The target is a putative addiction module antidote protein from Myxococcia, or possibly one domain of it. Its binding site is a mostly helical surface bordered by loops, and the binder is a 71-residue miniprotein.

Target sequence: MMPRRGRSYEETLFERLRDHEYAVEYLNAVLASDGPDATGTFLAALRSVAKAQELTMVELARDAELGRQALYRSLSQEGNPELDTLTRVLRELGLRLAVESAA

Starting binder: SEDETWLFKLKSTGKTVRITEKVVKKLAKKVGVKYKPSQNMSVFADYVLLVLEVNGFEFDEEELEELEEED

Backbone model:
Amino acid sequence: MMPRRGRSYEETLFERLRDHEYAVEYLNAVLASDGPDATGTFLAALRSVAKAQELTMVELARDAELGRQALYRSLSQEGNPELDTLTRVLRELGLRLAVESAA
Amino acid sequence: SEDETWLFKLKSTGKTVRITEKVVKKLAKKVGVKYKPSQNMSVFADYVLLVLEVNGFEFDEEELEELEEED
Repeated sequence: MMPRRGRSYEETLFERLRDHEYAVEYLNAVLASDGPDATGTFLAALRSVAKAQELTMVELARDAELGRQALYRSLSQEGNPELDTLTRVLRELGLRLAVESAA
Repeated sequence: SEDETWLFKLKSTGKTVRITEKVVKKLAKKVGVKYKPSQNMSVFADYVLLVLEVNGFEFDEEELEELEEED
């Protein structure tokens, strides 16, 4: 029975997101799109990248030296993280912010 | 190609269904997201599935089968 145990979507998604270049494209797809709720969608994508790297919100808060509840609220669907918070979280994921021309 | 498929979990039943690139593109239209020619299709599919999840869009098996059967 081929597909049930070895190839769930979550397993394959997380394998893809462990690749930093893929994760960058995934996060940037949200930022470049005109889709609904871009902020909430981006934060959901960020949580998935963290989960793919096997980091919990507790570990992420500890490693980024942020308060746990503050981090949880900042990264929730309704969150609006400060730039410093986002920068610290991205650094723990092996990522950093960069600015591109919108042309 | 059949090699370009994704497993989508139905929230109503918890069942996993396999969807194709064709269905992903139709789902993208329903959520107002456009595919850009320069995008990796796999990344686009993962993004569309994320948008569906975040915004609470739900499709049952019948609806997904209808999308697959459309030309």

All structures and binding effects described here are computed, not measured.

At the start, the binder's second helix supplies most of the interface. Its S42 and V43 hydrogen-bond to target Y22, while its D46 hydrogen-bonds to target Y9 and Y22 and forms a salt bridge with target R16. Further along, binder Y47 lies against target A29, V30 and S33, and binder L50 against target Y26, T41 and A45. Each step makes substitutions in the parent sequence, meaning the best binder so far.

## Step 1: positions 7, 46 and 55

With L to M at position 7, D to T at 46 and N to D at 55, one would expect far weaker binding than from the parent sequence. The binder docks differently: M7 moves to target S33 and D34, T46 lies on target A29 and V30, and D55 leaves target P36. Losing the aspartate's hydrogen bonds and salt bridge is a plausible cause, though all three substitutions may contribute.

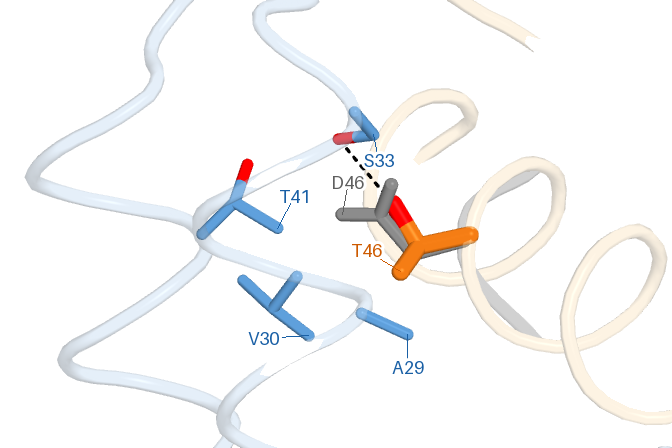
D to T at position 46, with the old binder overlaid on the new pose, the old side chain gray, the new one orange, and target A29, V30, S33 and T41 blue. Dashes in these pictures mark polar contacts in a single prediction; a bond that most other predictions lack is treated as absent in the text.

## Step 2: position 43

If V to T at position 43 is applied, predicted binding goes down. Threonine has valine's shape but replaces a methyl with a hydroxyl. It keeps the backbone hydrogen bond to target Y22 yet loses contact with target Y26, suggesting that this ring prefers a nonpolar neighbor. The binder's hydrogen bonds to target S33 and Q77 also disappear.

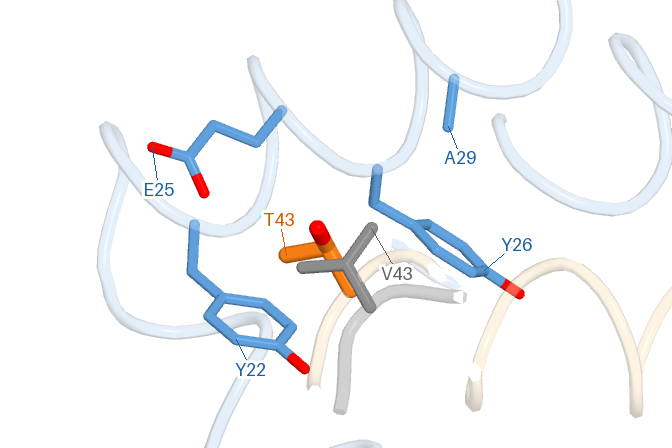
V to T at position 43, beside target Y22, E25, Y26 and A29.

## Step 3: position 10

Introducing L to I at position 10 leaves computed affinity about the same, so the parent sequence stays. Neither side chain at this first-strand position holds a contact with the target, which fits the neutral result.

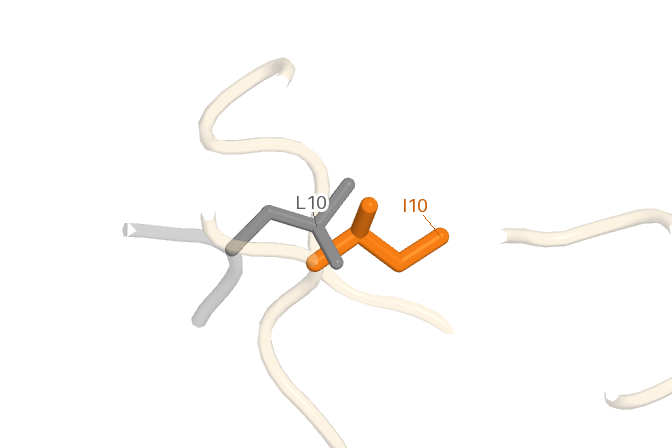
L to I at position 10, with no target residue close enough to draw.

## Step 4: position 11

Put simply, K to P at position 11 makes the modelled binder stick more tightly, and it is carried forward. Neither residue engages the target from this loop, but the preceding strand adjusts: binder L7 moves from target Y9 to T12, and binder K9 settles against target Y9 and E10. Proline restricts backbone rotation, so it may help hold the strand in this arrangement.

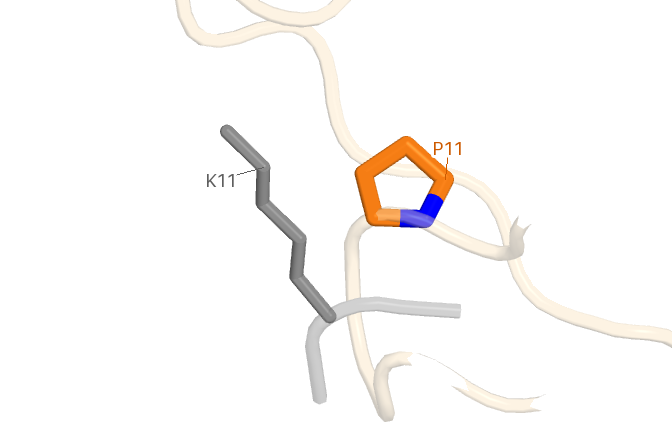
K to P at position 11, with the old binder overlaid on the new pose and no target residue in range.

## Step 5: positions 15, 18 and 40

A variant with K to E at position 15, R to E at 18 and N to P at 40 would be expected to bind more weakly than the parent sequence. None of these positions does more than graze the target, yet binder K9 and T16 both stop resting on target Y9. The effect appears indirect, perhaps through the second strand's reversed charges or a stiffer loop.

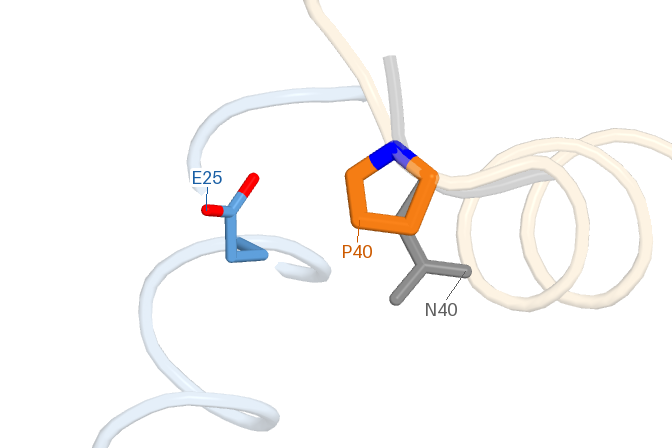
N to P at position 40, near target E25.

## Step 6: positions 18, 39 and 42

If R to E at position 18, Q to M at 39 and S to V at 42 are applied, binding is predicted to fall. Binder M39 leans on target A29 and V42 reaches target R16, but valine lacks the hydroxyl that bonded to target Y22. Binder L7 and K9 also lose packing contacts, so the cost cannot be assigned to that hydroxyl alone.

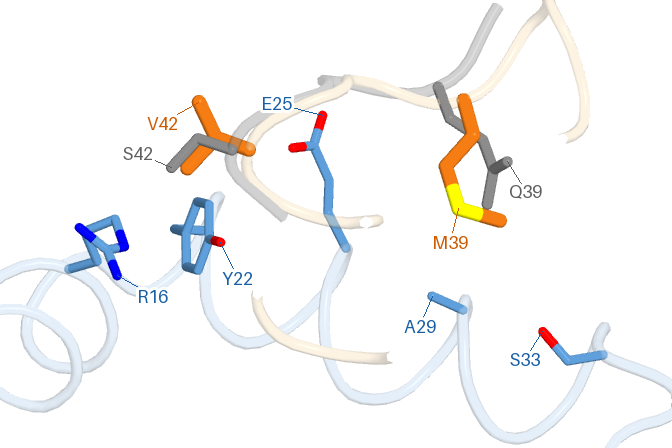
S to V at position 42 and Q to M at 39, with target R16, Y22, E25, A29 and S33.

## Step 7: positions 9, 46 and 50

Introducing K to H at position 9, D to M at 46 and L to H at 50 sharply decreases predicted affinity. Methionine still touches target L13 and Y26, but cannot reproduce aspartate's bonds to target Y9, Y22 and R16. Binder H9 loses the salt bridge to target E10. Binder H50 gains a hydrogen bond to the backbone of target T41, though its polar ring may be ill suited to this largely nonpolar patch.

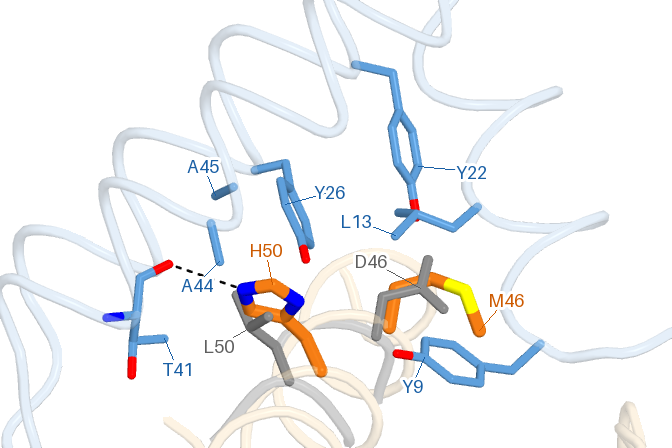
L to H at position 50 and D to M at 46, among target Y9, L13, Y22, Y26, T41, A44 and A45.

## Step 8: position 7

L to P at position 7 makes the binder stick less tightly in the model. The residue shifts from target T12 to Y9, while binder K9 loses its hold on target Y9 and E10. Proline has no backbone amide hydrogen and often distorts strands, which could explain the rearrangement.

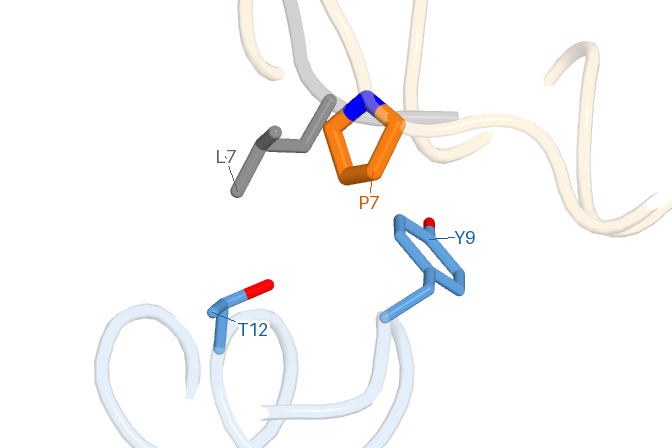
L to P at position 7, with target Y9 and T12.

## Step 9: position 51

With V to Y at position 51, one would expect weaker binding than from the parent sequence. Tyrosine rests on target P36 just as valine does, finding no new partner, while binder L7 and K9 lose their packing. The larger ring may alter how the binder sits, with consequences across the interface.

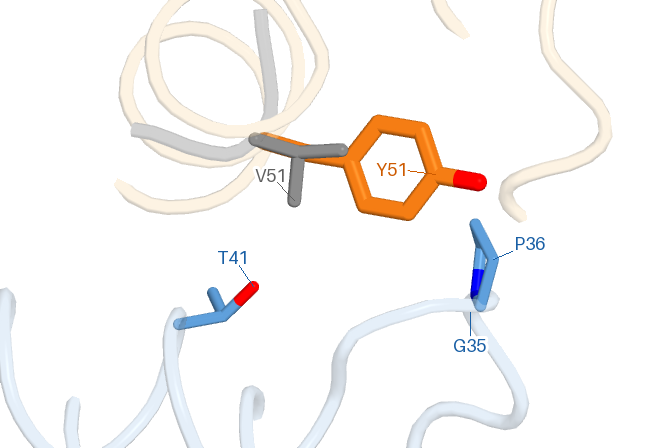
V to Y at position 51, beside target G35, P36 and T41.

## Step 10: positions 9, 19 and 38

If K to E at position 9, I to V at 19 and S to G at 38 are applied, predicted binding goes up, and all three join the parent sequence. Binder E9 stays against target Y9 but gives up the salt bridge to target E10. Positions 19 and 38 have no lasting target contact before or after. A close approach between binder E53 and target E10 also disappears. Separating these negative charges may help, but the contacts do not reveal which substitution is responsible.

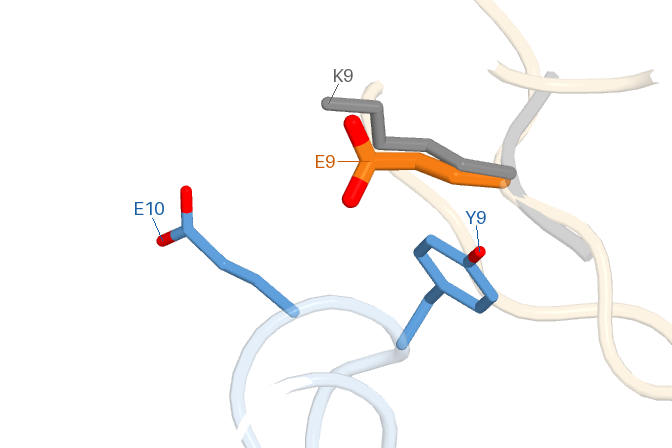
K to E at position 9, with target Y9 and E10.

## Step 11: positions 7, 8 and 9

Introducing L to E at position 7, F to V at 8 and E to T at 9 greatly reduces computed affinity. The first strand leaves target T12 and only brushes target Y9. Binder T16 also loses its packing on that tyrosine and its hydrogen bond to the tyrosine's backbone. Replacing two large hydrophobic side chains may unsettle this whole edge of the binder.

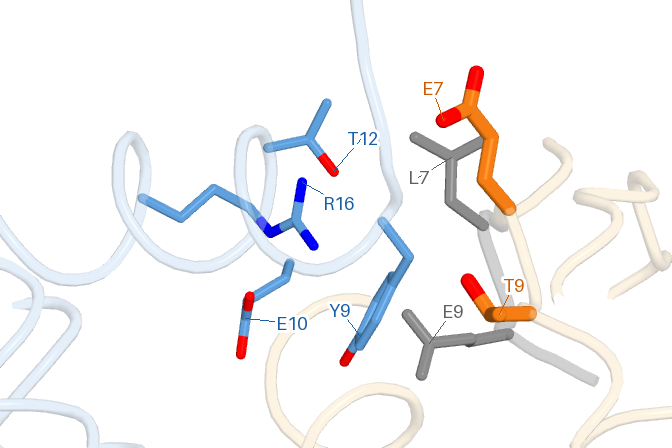
L to E at position 7 and E to T at 9, near target Y9, E10, T12 and R16.

## Step 12: positions 33, 50 and 55

Together, V to I at position 33, L to F at 50 and N to F at 55 are predicted to make the binder stick far less tightly. The complex is too uncertain for its new contacts to be read. In the parent sequence, L50 fits against target Y26, T41 and A45, and N55 against target P36, so crowding by the new rings is one possibility.

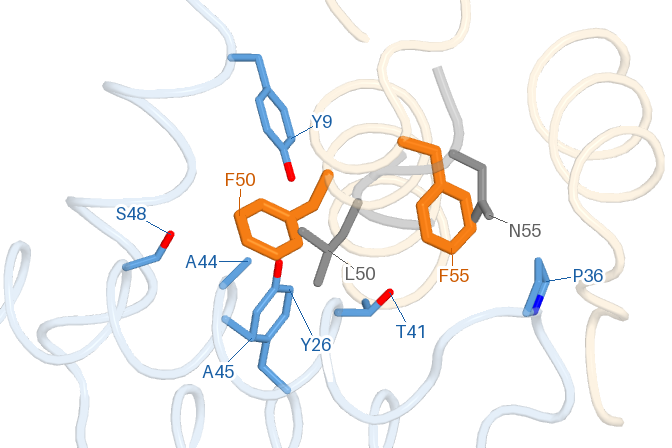
L to F at position 50 and N to F at 55, with target residues including Y26, P36, T41 and A45.

## Step 13: positions 7, 8 and 40

Given L to P at position 7, F to Y at 8 and N to P at 40, one would expect much weaker binding than from the parent sequence. Binder P7 again moves onto target Y9, while binder E9 and T16 lose it. New packing on target E25 and A32 apparently cannot compensate. Step 8 suggests that P7 accounts for part of the decline.

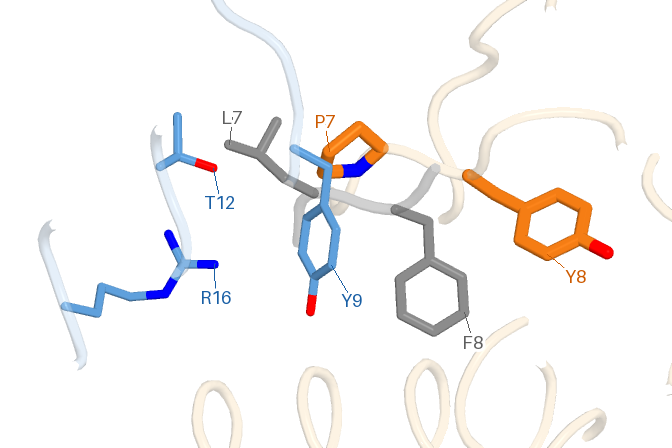
L to P at position 7 and F to Y at 8, with target Y9, T12 and R16.

## Step 14: position 31

If V to A at position 31 is applied, modelled binding drops. Both side chains merely skim target P36 from the first helix, so the smaller one may act through the binder's internal packing. Binder E4 and T5 gain contacts with target R7, but binder L7, E9 and T16 lose contacts at target T12 and Y9.

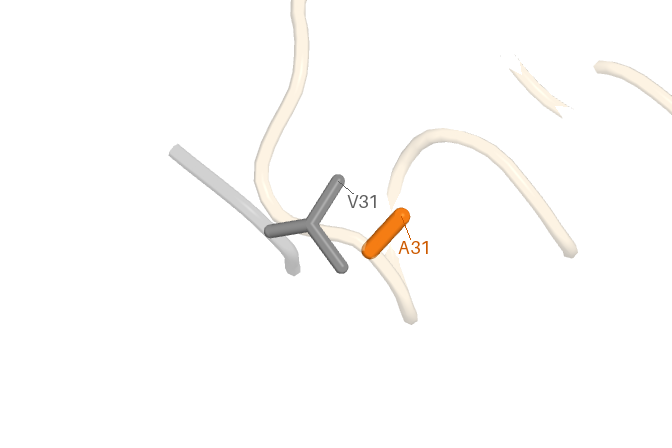
V to A at position 31, with no target residue near enough to show.

## Step 15: position 33

Introducing V to F at position 33 lowers predicted affinity. The ring makes fuller contact with target S33 and G35 than valine does. However, binder K36 loses its hydrogen bond to the backbone of target A32, and binder V51 leaves target P36. The added bulk may hold these neighbors away from their partners.

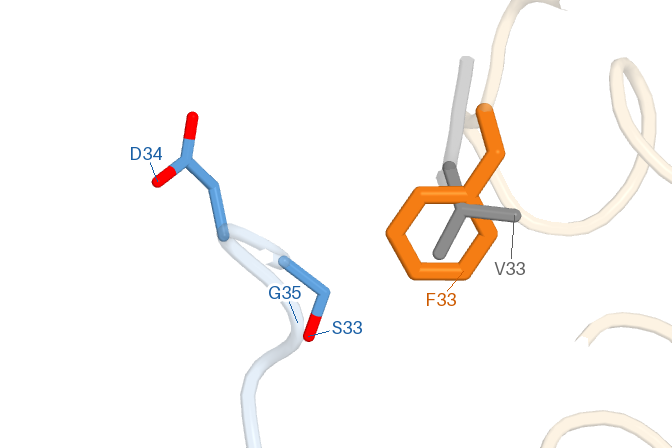
V to F at position 33, beside target S33, D34 and G35.

## Step 16: positions 7, 31 and 50

Put simply, L to A at position 7, V to S at 31 and L to F at 50 make the modelled binder stick far less tightly. No reliable docking emerges, so contacts cannot explain the result. F50 is shared with step 12, which makes it a suspect, but single substitutions have already shown positions 7 and 31 to be sensitive.

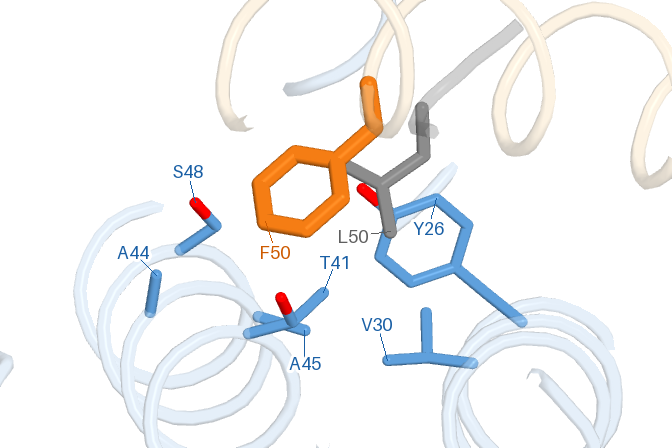
L to F at position 50, among target Y26, V30, T41, A44, A45 and S48.

## Step 17: positions 9, 42 and 54

With E to L at position 9, S to V at 42 and V to N at 54, one would expect binding about as tight as that of the parent sequence, which is kept. Binder L9 and T16 let go of target Y9, and V42 loses the side-chain bond to target Y22. In exchange, binder N54 hydrogen-bonds to target Q77 and the backbone of target G40, binder E4 and T5 engage target R7, and binder W6 covers target Y9. These gains and losses may roughly cancel.

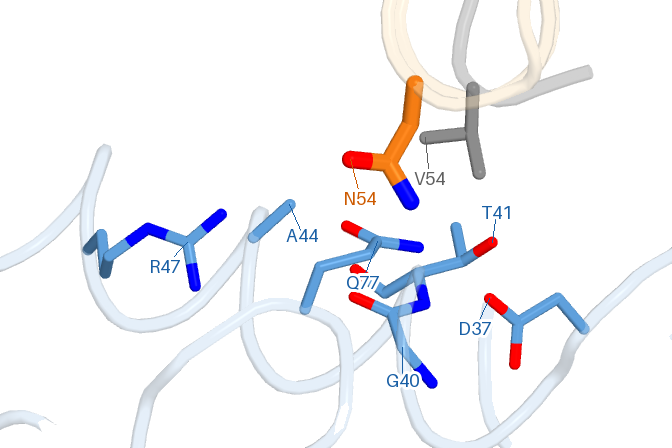
V to N at position 54, with target D37, G40, T41, A44, R47 and Q77.

## Step 18: position 47

If Y to W at position 47 is applied, computed binding weakens. Tryptophan covers the same target residues, A29, V30 and S33, but makes no hydrogen bond to the serine. Binder K36 also loses its bond to target A32. This patch seems to favor tyrosine's combination of a smaller ring and a hydroxyl.

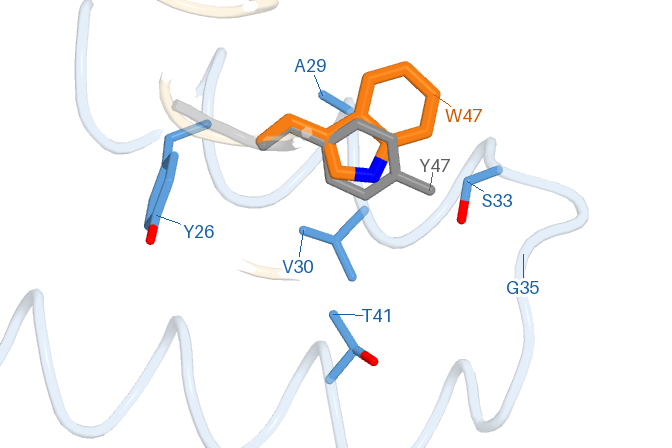
Y to W at position 47, with target residues including A29, V30 and S33.

## Step 19: positions 16, 47 and 50

Introducing T to N at position 16, Y to A at 47 and L to Y at 50 decreases predicted affinity by a large margin. Binder N16 loses target Y9, and A47 retains only target A29. The binder shifts, with Y50 hydrogen-bonding to target S48 and the backbone of target A44. These new bonds apparently do not repay the lost contacts.

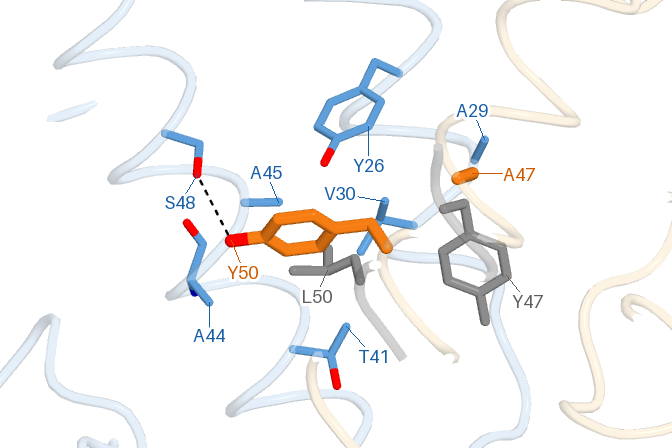
L to Y at position 50 and Y to A at 47, with target Y26, A29, V30, T41, A44, A45 and S48.

## The resulting binder

The best design overall comes from step 10 and is predicted to bind far better than the starting binder. It carries K to P at position 11, together with K to E at 9, I to V at 19 and S to G at 38.

Final binder: SEDETWLFELPSTGKTVRVTEKVVKKLAKKVGVKYKPGQNMSVFADYVLLVLEVNGFEFDEEELEELEEED

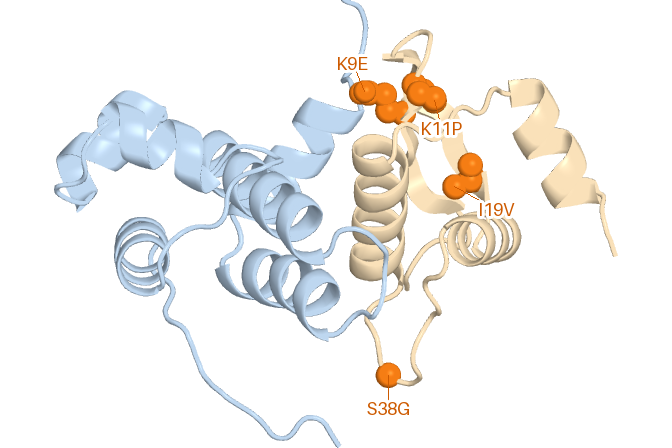
The whole final complex, with the target pale blue, the binder pale orange and side chains that differ from the start shown as orange spheres.

## What the target wants

The predictions favor keeping the binder's second helix as the core of the interface. That means a small nonpolar valine at 43 against target Y26, an aspartate at 46 linking target Y9, Y22 and R16, a tyrosine at 47 bonding to target S33, and a leucine at 50 against target Y26, T41 and A45. Single substitutions support the choices at 43 and 47, whereas 46 and 50 change only in combinations. Binder positions 42 and 54 may allow more freedom.

Beside the helix, the predictions favor strands that lie against target Y9 and T12, through binder L7, E9 and T16, with proline in the loop at 11. A salt bridge to target E10 appears dispensable. They disfavor proline at binder position 7, shrinking valine at 31, and aromatic bulk at 33, 51 and probably 50. A substitution that adds a contact in one place is generally not favored if it pulls the binder off its partners elsewhere.